The starting design was an antibody Fv set against the PH domain of sterol 3-beta-glucosyltransferase from Cryptococcus neoformans var. neoformans serotype D. All structures and binding effects described here were computed, and none was measured.

Target sequence: LLVKSGPLHKKASRSKLNTKFWVVLKNDVLSWYESTSDPYFPKGNISLQYCHSCDAVSGTRFKVRTSERNYTFTADTESSRDEWVKAIQKVMF

Starting design: VH: QVQLVQSGAEVKKPGASVKVSCKAFGYTFTFYPLHWVRQAPGQGLEWVGWIDPDDGETNYAQKFQGRVTMTRDTSISTAYMELSRLRSDDTAVYYCARNGPGPYALAIWGQGTMVTVSS VL: DIQMTQSPSSVSASVGDRVTIACRASESNSSLANWYQQRPGKAPQLLIYATKNRESGVPSRFSGSGSGTDFTLTINSLQPEDFATYYCQQYYLSSVTFGGGTKLEIK

Co-folded model of the target and the binder:
Amino acid sequence: LLVKSGPLHKKASRSKLNTKFWVVLKNDVLSWYESTSDPYFPKGNISLQYCHSCDAVSGTRFKVRTSERNYTFTADTESSRDEWVKAIQKVMF
Amino acid sequence: QVQLVQSGAEVKKPGASVKVSCKAFGYTFTFYPLHWVRQAPGQGLEWVGWIDPDDGETNYAQKFQGRVTMTRDTSISTAYMELSRLRSDDTAVYYCARNGPGPYALAIWGQGTMVTVSS
Amino acid sequence: DIQMTQSPSSVSASVGDRVTIACRASESNSSLANWYQQRPGKAPQLLIYATKNRESGVPSRFSGSGSGTDFTLTINSLQPEDFATYYCQQYYLSSVTFGGGTKLEIK
């Protein structure tokens, strides 16, 4: 069940590049796609059942945290960032 | 297993600074924010702020902005809280606490560090 | 910032009683609350997370409920070890706020 979708930038773990993805929150899975033309082949995903928190951080960023890795996303505005954090928190809990 | 161990009690004069440490055991230090919470004698809990040990990002309660600095040393799994320009009403037990699984619930607490500020 | 109002500030009760503690948030931006127990001289301990979920090891006599801005902790059939101070807490975006606390004393 689709909960939210939209553009976000995501930082690669070994690079300072922020790449723009189409991000989809569906059921309890957060997925990101390199293009809206490839909705069936995500670049990556996070199952929220393995996450322990999702936090707004400085600027327009937020983090999704697991016991093995943190993921950082950047929205266009603070309002958009807050909407993503609220949506993800609602699904996680 | 999962444990937070804090530095010992401190006695300071007004105007001084204090730095409290919190060493983490039994989990991967960089994957969980660490919070600082204080409690003045006979009073309730007051959140001071948190640090993300992964990148050092901090968020401070507005009351402490400009007086508190939170840092960490990931090589020894230790977080620090420094409070400057101390006043007598900063006398409190200072706790570190880790985010637990769940909605920002503080599941793991240190034993507390008493900081006394007196002339 | 969200303000949390907790009531009552203290309550006197007997072993076996049922006690309800209330907590109200100033805004309905968060629909979840956490609850802590603090025994004298000890650090707080998490009891209830996400409004209604008991932390591991917490007895079933503790329950939480609520939504919007209004949250409650209920202790059914009080035991001697339950005489402590209780705090509610919310997290909104990146900030944490505690309620003022409720001291539960033996009658």
């Amino acid at each position: 069940l689709l909960v939210k979708s939209g553009p976000l930038h995501k930082k690669a773990s070994r690079s300072k590049l922020n790449t723009k993805f189409w991000v989809v929150l569906k059921n309890d899975v957060l997925s990101w796609y390199e293009s809206t033309s490839d909705p069936y082949f995500p670049k990556g995903n996070i199952s929220l059942q393995y996450c322990h928190s999702c936090d707004a951080v400085s600027g327009t960023r937020f983090k999704v945290r697991t016991s093995e890795r943190n993921y950082t996303f950047t929205a266009d505005t603070e309002s958009s960032r807050d909407e993503w954090v609220k949506a993800i928190q609602k699904v996680m809990f | 297993q999962v444990q937070l161990v804090q530095s010992g009690a401190e006695v300071k004069k007004p105007g001084a600074s204090v730095k409290v440490s919190c060493k983490a055991f039994g989990y991967t230090f960089t994957f969980y924010p660490l919070h600082w919470v204080r409690q003045a004698p006979g009073q309730g809990l007051e959140w001071v702020g948190w640090i993300d040990p992964d990148d050092g990002e901090t968020n401070y309660a507005q009351k402490f902005q400009g007086r508190v600095t939170m840092t960490r040393d990931t090589s020894i799994s230790t977080a620090y809280m420094e409070l400057s320009r101390l006043r007598s009403d900063d006398t409190a037990v200072y706790y570190c606490a880790r985010n637990g699984p769940g909605p920002y619930a503080l599941a793991i607490w240190g034993q507390g560090t008493m900081v006394t500020v007196s002339s | 910032d969200i303000q949390m109002t907790q009531s009552p500030s203290s309550v006197s009760a007997s072993v076996g009683d049922r006690v309800t503690i209330a907590c109200r948030a100033s805004e309905s931006n968060s629909s979840l609350a956490n609850w802590y127990q603090q025994r004298p001289g000890k650090a707080p301990q998490l009891l209830i997370y996400a409004t209604k979920n008991r932390e591991s090891g917490v007895p079933s006599r503790f329950s939480g409920s609520g939504s919007g801005t209004d949250f409650t902790l209920t202790i059914n059939s009080l035991q001697p070890e339950d005489f402590a101070t209780y705090y509610c807490q919310q997290y909104y975006l990146s900030s944490v706020t505690f309620g003022g606390g409720t001291k539960l004393e033996i009658k």

Numbering is sequential along each chain, and binder residues are labelled heavy or light.

The heavy chain covered the target's strands and an adjoining loop. In CDR-H2, heavy D52, D55 and E57 formed salt bridges with a basic patch comprising target R61, K63 and R65, while heavy W50 rested on target V57. In CDR-H1, heavy F31 lay along target loop residues S67, E68 and R69. Heavy Y104, in CDR-H3, sat against target S53, D55 and Q89. Light Y92 and L93, in CDR-L3, met the helix bearing target D82, V85 and K86.

## Trial 1

Heavy N99K and light S30D were together predicted to be beneficial. In CDR-H3, the asparagine had only grazed target S53 and D55, whereas the lysine hydrogen-bonded to the backbone of target H52. In CDR-L1, the aspartate formed a salt bridge with target K90, where serine had lacked a steady partner. Either contact could have contributed, and both replacements entered the parent sequence, the best design so far.

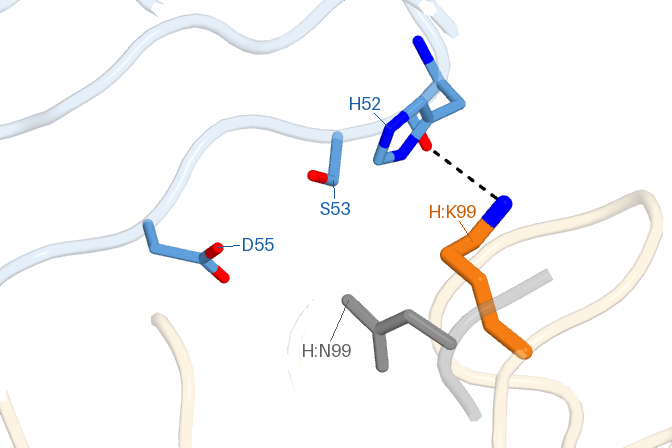
Heavy N99K is shown with the old side chain in gray, the new one in orange, and target H52, S53 and D55 in blue. Each close-up shows one of several predicted models, with close polar atoms joined by dashes; the description keeps to bonds found in a majority of the models.

## Trial 2

With heavy D55N, predicted affinity decreased. This CDR-H2 aspartate had formed a salt bridge with target K63, which the asparagine scarcely contacted. Because the two side chains are nearly the same size, the lost charge was the likely cause. The aspartate was retained.

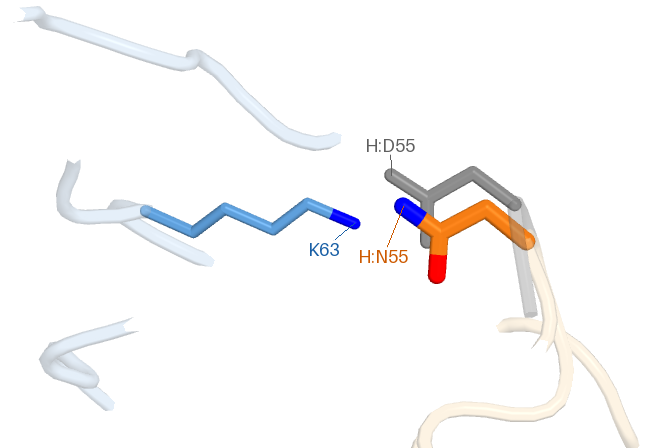
Heavy D55N is shown beside target K63.

## Trial 3

Heavy F31T was predicted to stabilize the complex and was carried forward. Threonine preserved the backbone hydrogen bond to target H52 and the packing along target S67, E68 and R69, and added a hydrogen bond to the S67 backbone. This polar loop apparently suited a small hydroxyl-bearing side chain better than an aromatic ring.

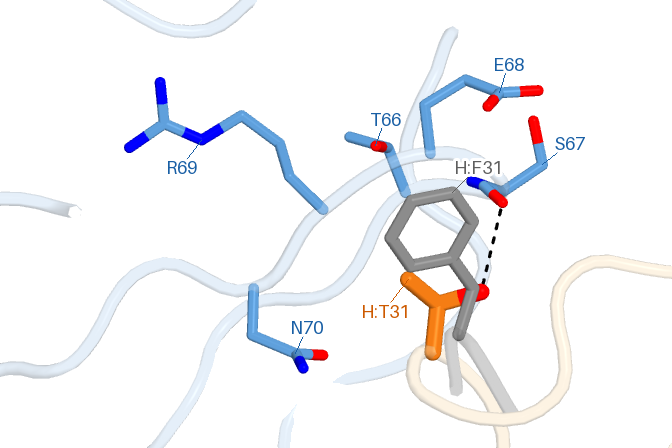
Heavy F31T is shown along the target segment from T66 to N70.

## Trial 4

Heavy P33Y was predicted to be strongly deleterious and was discarded. The CDR-H1 proline had rested against target R65. The variant could not be placed reliably on the target, so crowding by the large ring remained only a possible explanation.

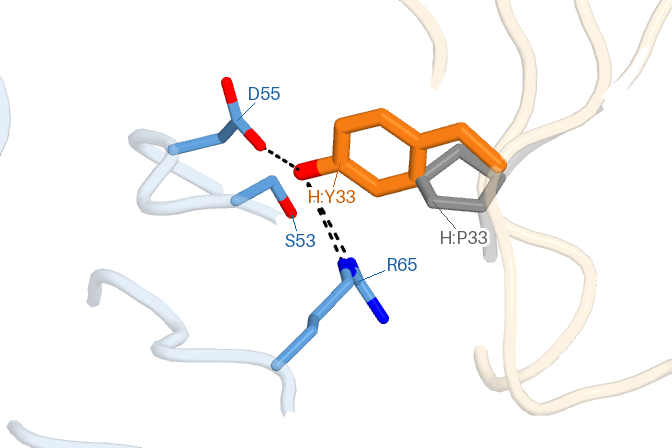
Heavy P33Y appears with target S53, D55 and R65.

## Trial 5

The combination of heavy P33I, E57D and P101R was superior by the score and became the parent sequence. Isoleucine packed against target D55, whereas proline had met target R65. The shorter acid at heavy position 57 kept the salt bridge to target R61 and the hydrogen bonds to target S58, and now also packed against that serine. The CDR-H3 arginine only brushed target F93, replacing a proline with no steady contact. Elsewhere, heavy T28 gained a hydrogen bond to the target S67 backbone, while light L32 lost its packing against target F93. No single replacement could be credited.

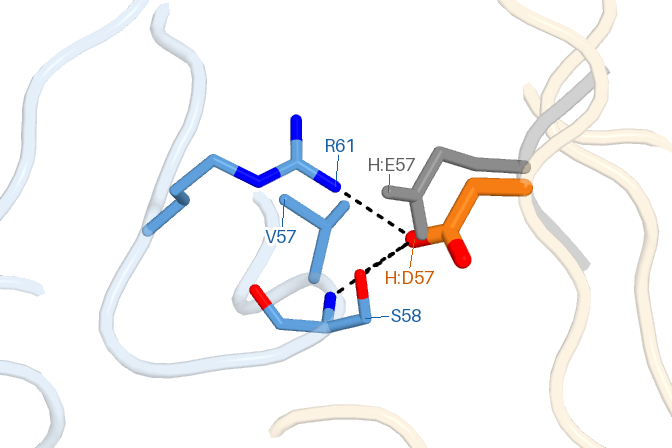
Heavy E57D appears with target V57, S58 and R61.

## Trial 6

Heavy D57F with heavy R101K sharply decreased predicted affinity, and neither was kept. Phenylalanine lay against target V57 and S58 but gave up the aspartate's hydrogen bonds and its salt bridge to target R61. The lysine, like the arginine before it, made only glancing contact. The lost polar contacts therefore seemed the likelier cause, although the replacements were not separated.

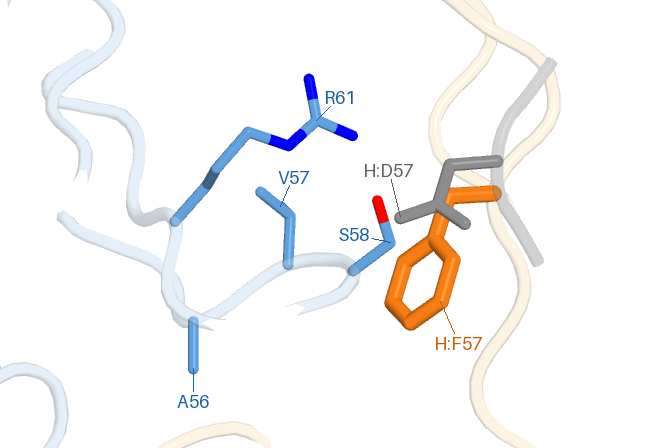
Heavy D57F is drawn with target A56, V57, S58 and R61.

## Trial 7

A variant carrying heavy T31I, Y32R and Y104L was far inferior by the score. In the parent sequence, which stood unchanged, heavy T31 hydrogen-bonded to the target S67 backbone, heavy Y32 packed against target H52, and heavy Y104 hydrogen-bonded to target D55. Each replacement removed a hydroxyl group, but without a dependable model of the complex, the new contacts were unknown.

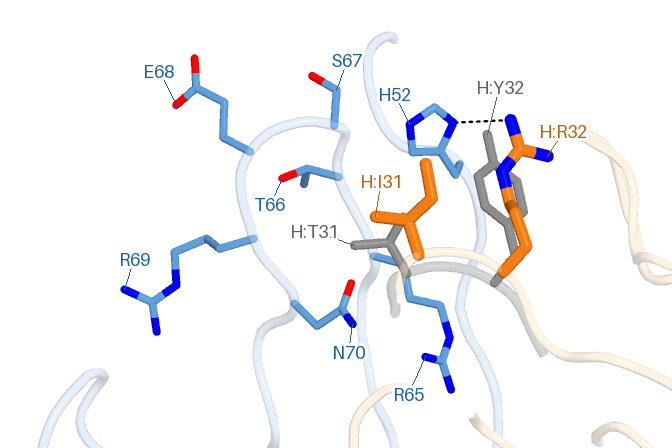
Heavy T31I and Y32R are drawn with target H52 and R65 through N70.

## Trial 8

Heavy D54Y and light Y92K were jointly predicted to destabilize the complex greatly and were dropped. The CDR-H2 aspartate had formed a salt bridge with target K63 and a hydrogen bond with target N70, whereas the tyrosine merely skimmed N70. The light-chain lysine lost the packing against target K86 and may have been repelled by its like charge. Hydrogen bonds from heavy T28 and T30 also disappeared, and new contacts elsewhere in CDR-H2 evidently did not compensate.

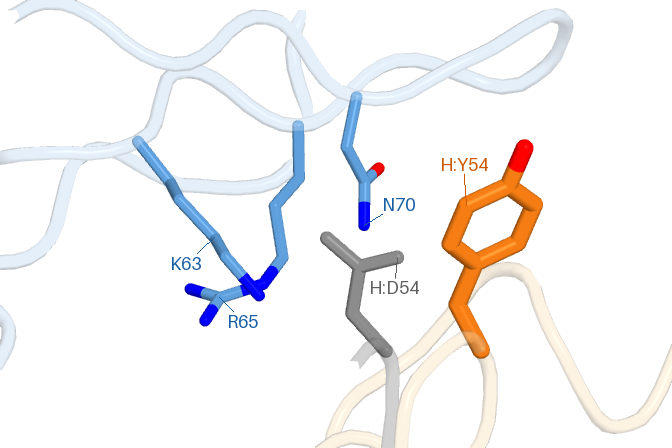
Heavy D54Y is shown with target K63, R65 and N70.

## Trial 9

Light Y92F was predicted to be about neutral, and the parent sequence kept its tyrosine. That residue had leaned on target K86, while phenylalanine made no lasting contact. Neither the hydroxyl nor this packing appeared to contribute much.

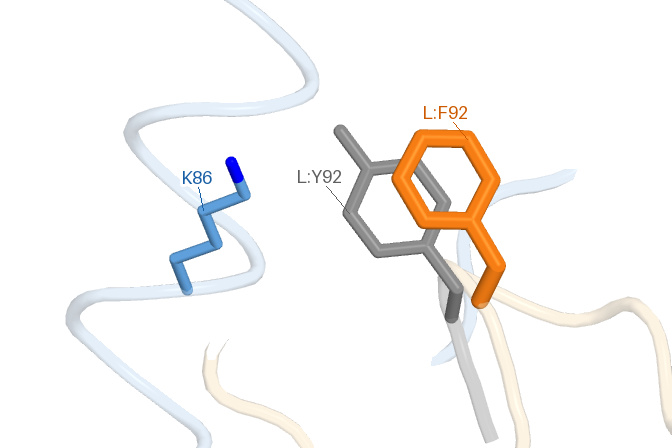
Light Y92F is shown beside target K86.

## Trial 10

Predicted affinity decreased with heavy T31R, heavy K99P and light N29T, and none was adopted. Arginine still lay along the target loop, but hydrogen-bonded to the backbone of target E68 instead of S67. Proline, which has no side-chain donor, lost the lysine's bond to target H52 and its packing against target S53. Heavy T28 also lost its hydrogen bonds. Light position 29 had no steady contact before or after, which pointed tentatively to the heavy-chain replacements.

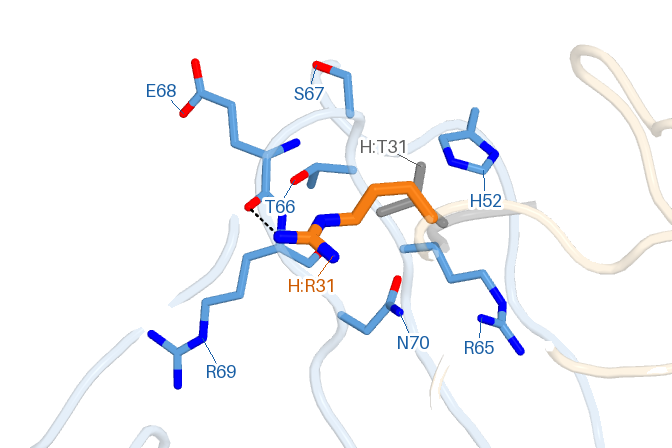
Heavy T31R appears with target H52 and R65 through N70.

## Trial 11

Heavy D55Q plus heavy P103F was predicted to be highly deleterious, leaving the parent sequence unchanged. Glutamine exchanged salt bridges with target R61 and K63 for a hydrogen bond to R61. In CDR-H3, phenylalanine contacted target S53, Q89 and M92, whereas proline had rested on target F93. The loss of charge echoed trial 2, although the bulky ring may have added to the penalty.

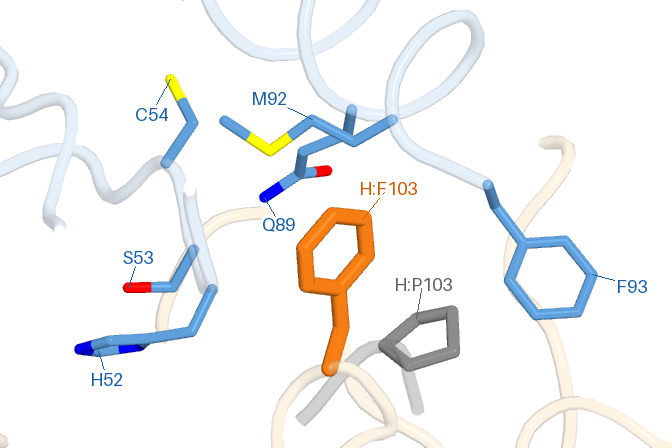
Heavy P103F appears with target H52, S53, C54, Q89, M92 and F93.

## Trial 12

Heavy D57Y, R101L and Y104S together were far inferior by the score and were not retained. They removed the acid that engaged target S58 and R61, a marginal contact partner of target F93, and the tyrosine that reached target D55. The variant's placement was too uncertain to show which loss mattered.

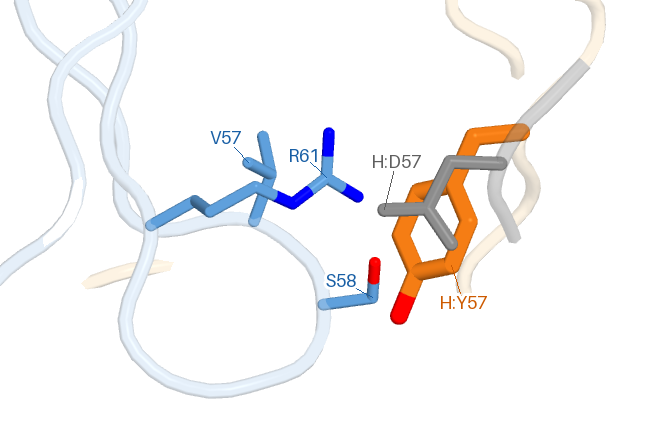
Heavy D57Y is drawn with target V57, S58 and R61.

## Trial 13

Heavy W50M alone caused a large decrease in predicted affinity, so tryptophan stayed. Its ring had covered target V57, whereas methionine found no stable contact. The broad, rigid indole probably filled this space in a way that a slender, flexible side chain could not, despite also being hydrophobic.

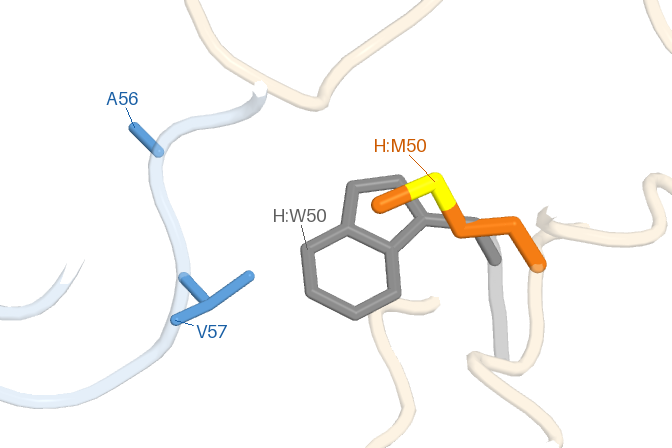
Heavy W50M is drawn with target A56 and V57.

## Trial 14

Heavy Y104L, now on its own, was predicted to destabilize the complex severely and was rejected. Leucine lost the hydrogen bond to target D55 and made no steady contact in its place. Heavy T28 and T31 also lost hydrogen bonds, suggesting that the tyrosine helped seat CDR-H1 as well. This replacement might have accounted for much of the outcome of trial 7.

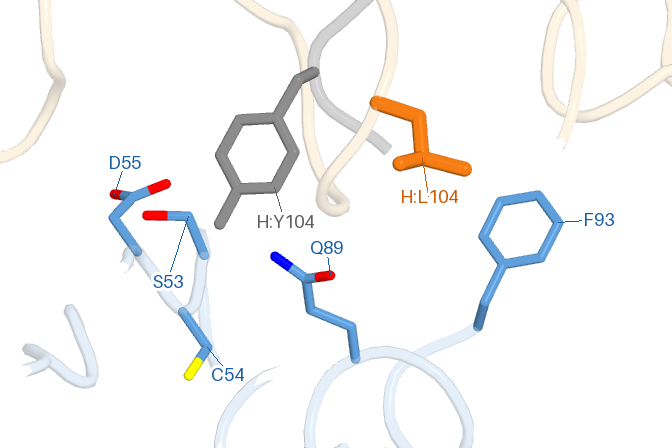
Heavy Y104L is shown with target S53, C54, D55, Q89 and F93.

## Trial 15

Heavy D52Y, D54P and Y104T were collectively predicted to be strongly deleterious, and the parent sequence was kept. The aspartates had between them engaged target K63, R65 and N70, and the tyrosine had bonded to target D55. No trustworthy arrangement emerged for the variant, so the loss of these contacts was only an inferred explanation.

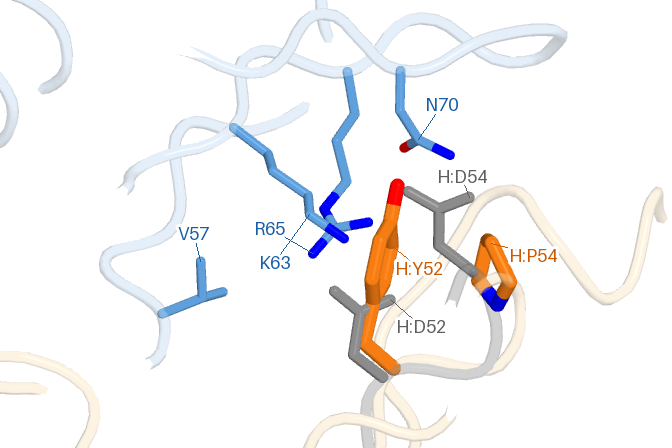
Heavy D52Y and D54P are laid onto the parent sequence's pose, with target V57, K63, R65 and N70.

## The resulting design

The best design overall came from trial 5 and carried heavy F31T, P33I, E57D, N99K and P101R with light S30D. It was far superior to the starting design by the score, and its interface was predicted with confidence, although the salt bridge from light D30 was no longer among its contacts.

Final design: VH: QVQLVQSGAEVKKPGASVKVSCKAFGYTFTTYILHWVRQAPGQGLEWVGWIDPDDGDTNYAQKFQGRVTMTRDTSISTAYMELSRLRSDDTAVYYCARKGRGPYALAIWGQGTMVTVSS VL: DIQMTQSPSSVSASVGDRVTIACRASESNDSLANWYQQRPGKAPQLLIYATKNRESGVPSRFSGSGSGTDFTLTINSLQPEDFATYYCQQYYLSSVTFGGGTKLEIK

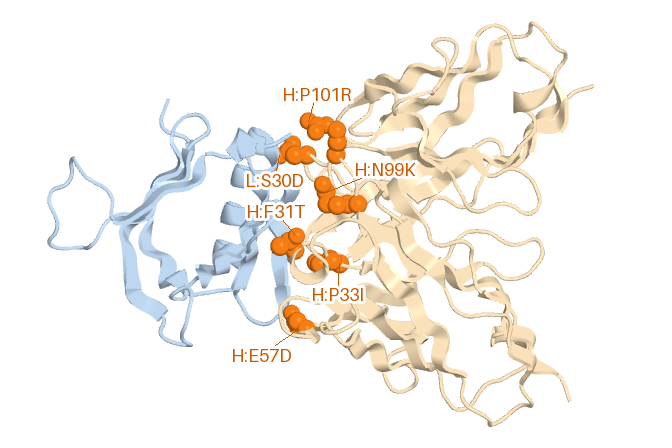
The final complex is shown with the target in pale blue, the binder in pale orange, and side chains that differ from the start as orange spheres.

The predictions favored acidic side chains at heavy positions 52, 54, 55 and 57, facing target R61, K63 and R65, although only position 55 was tested alone. They strongly favored heavy W50 against target V57 and heavy Y104 within hydrogen-bonding reach of target D55. Along the target loop, they preferred a small, polar threonine at heavy position 31. Lysine at heavy position 99, bonding to the target H52 backbone, and isoleucine at heavy position 33 were supported only in combinations. On the target helix, light L93 provided packing but was never varied, and light position 92 accepted tyrosine or phenylalanine.

The predictions disfavored neutralizing the CDR-H2 acids, placing tyrosine at heavy position 33, and exchanging heavy W50 or Y104 for the smaller, nonaromatic side chains tried.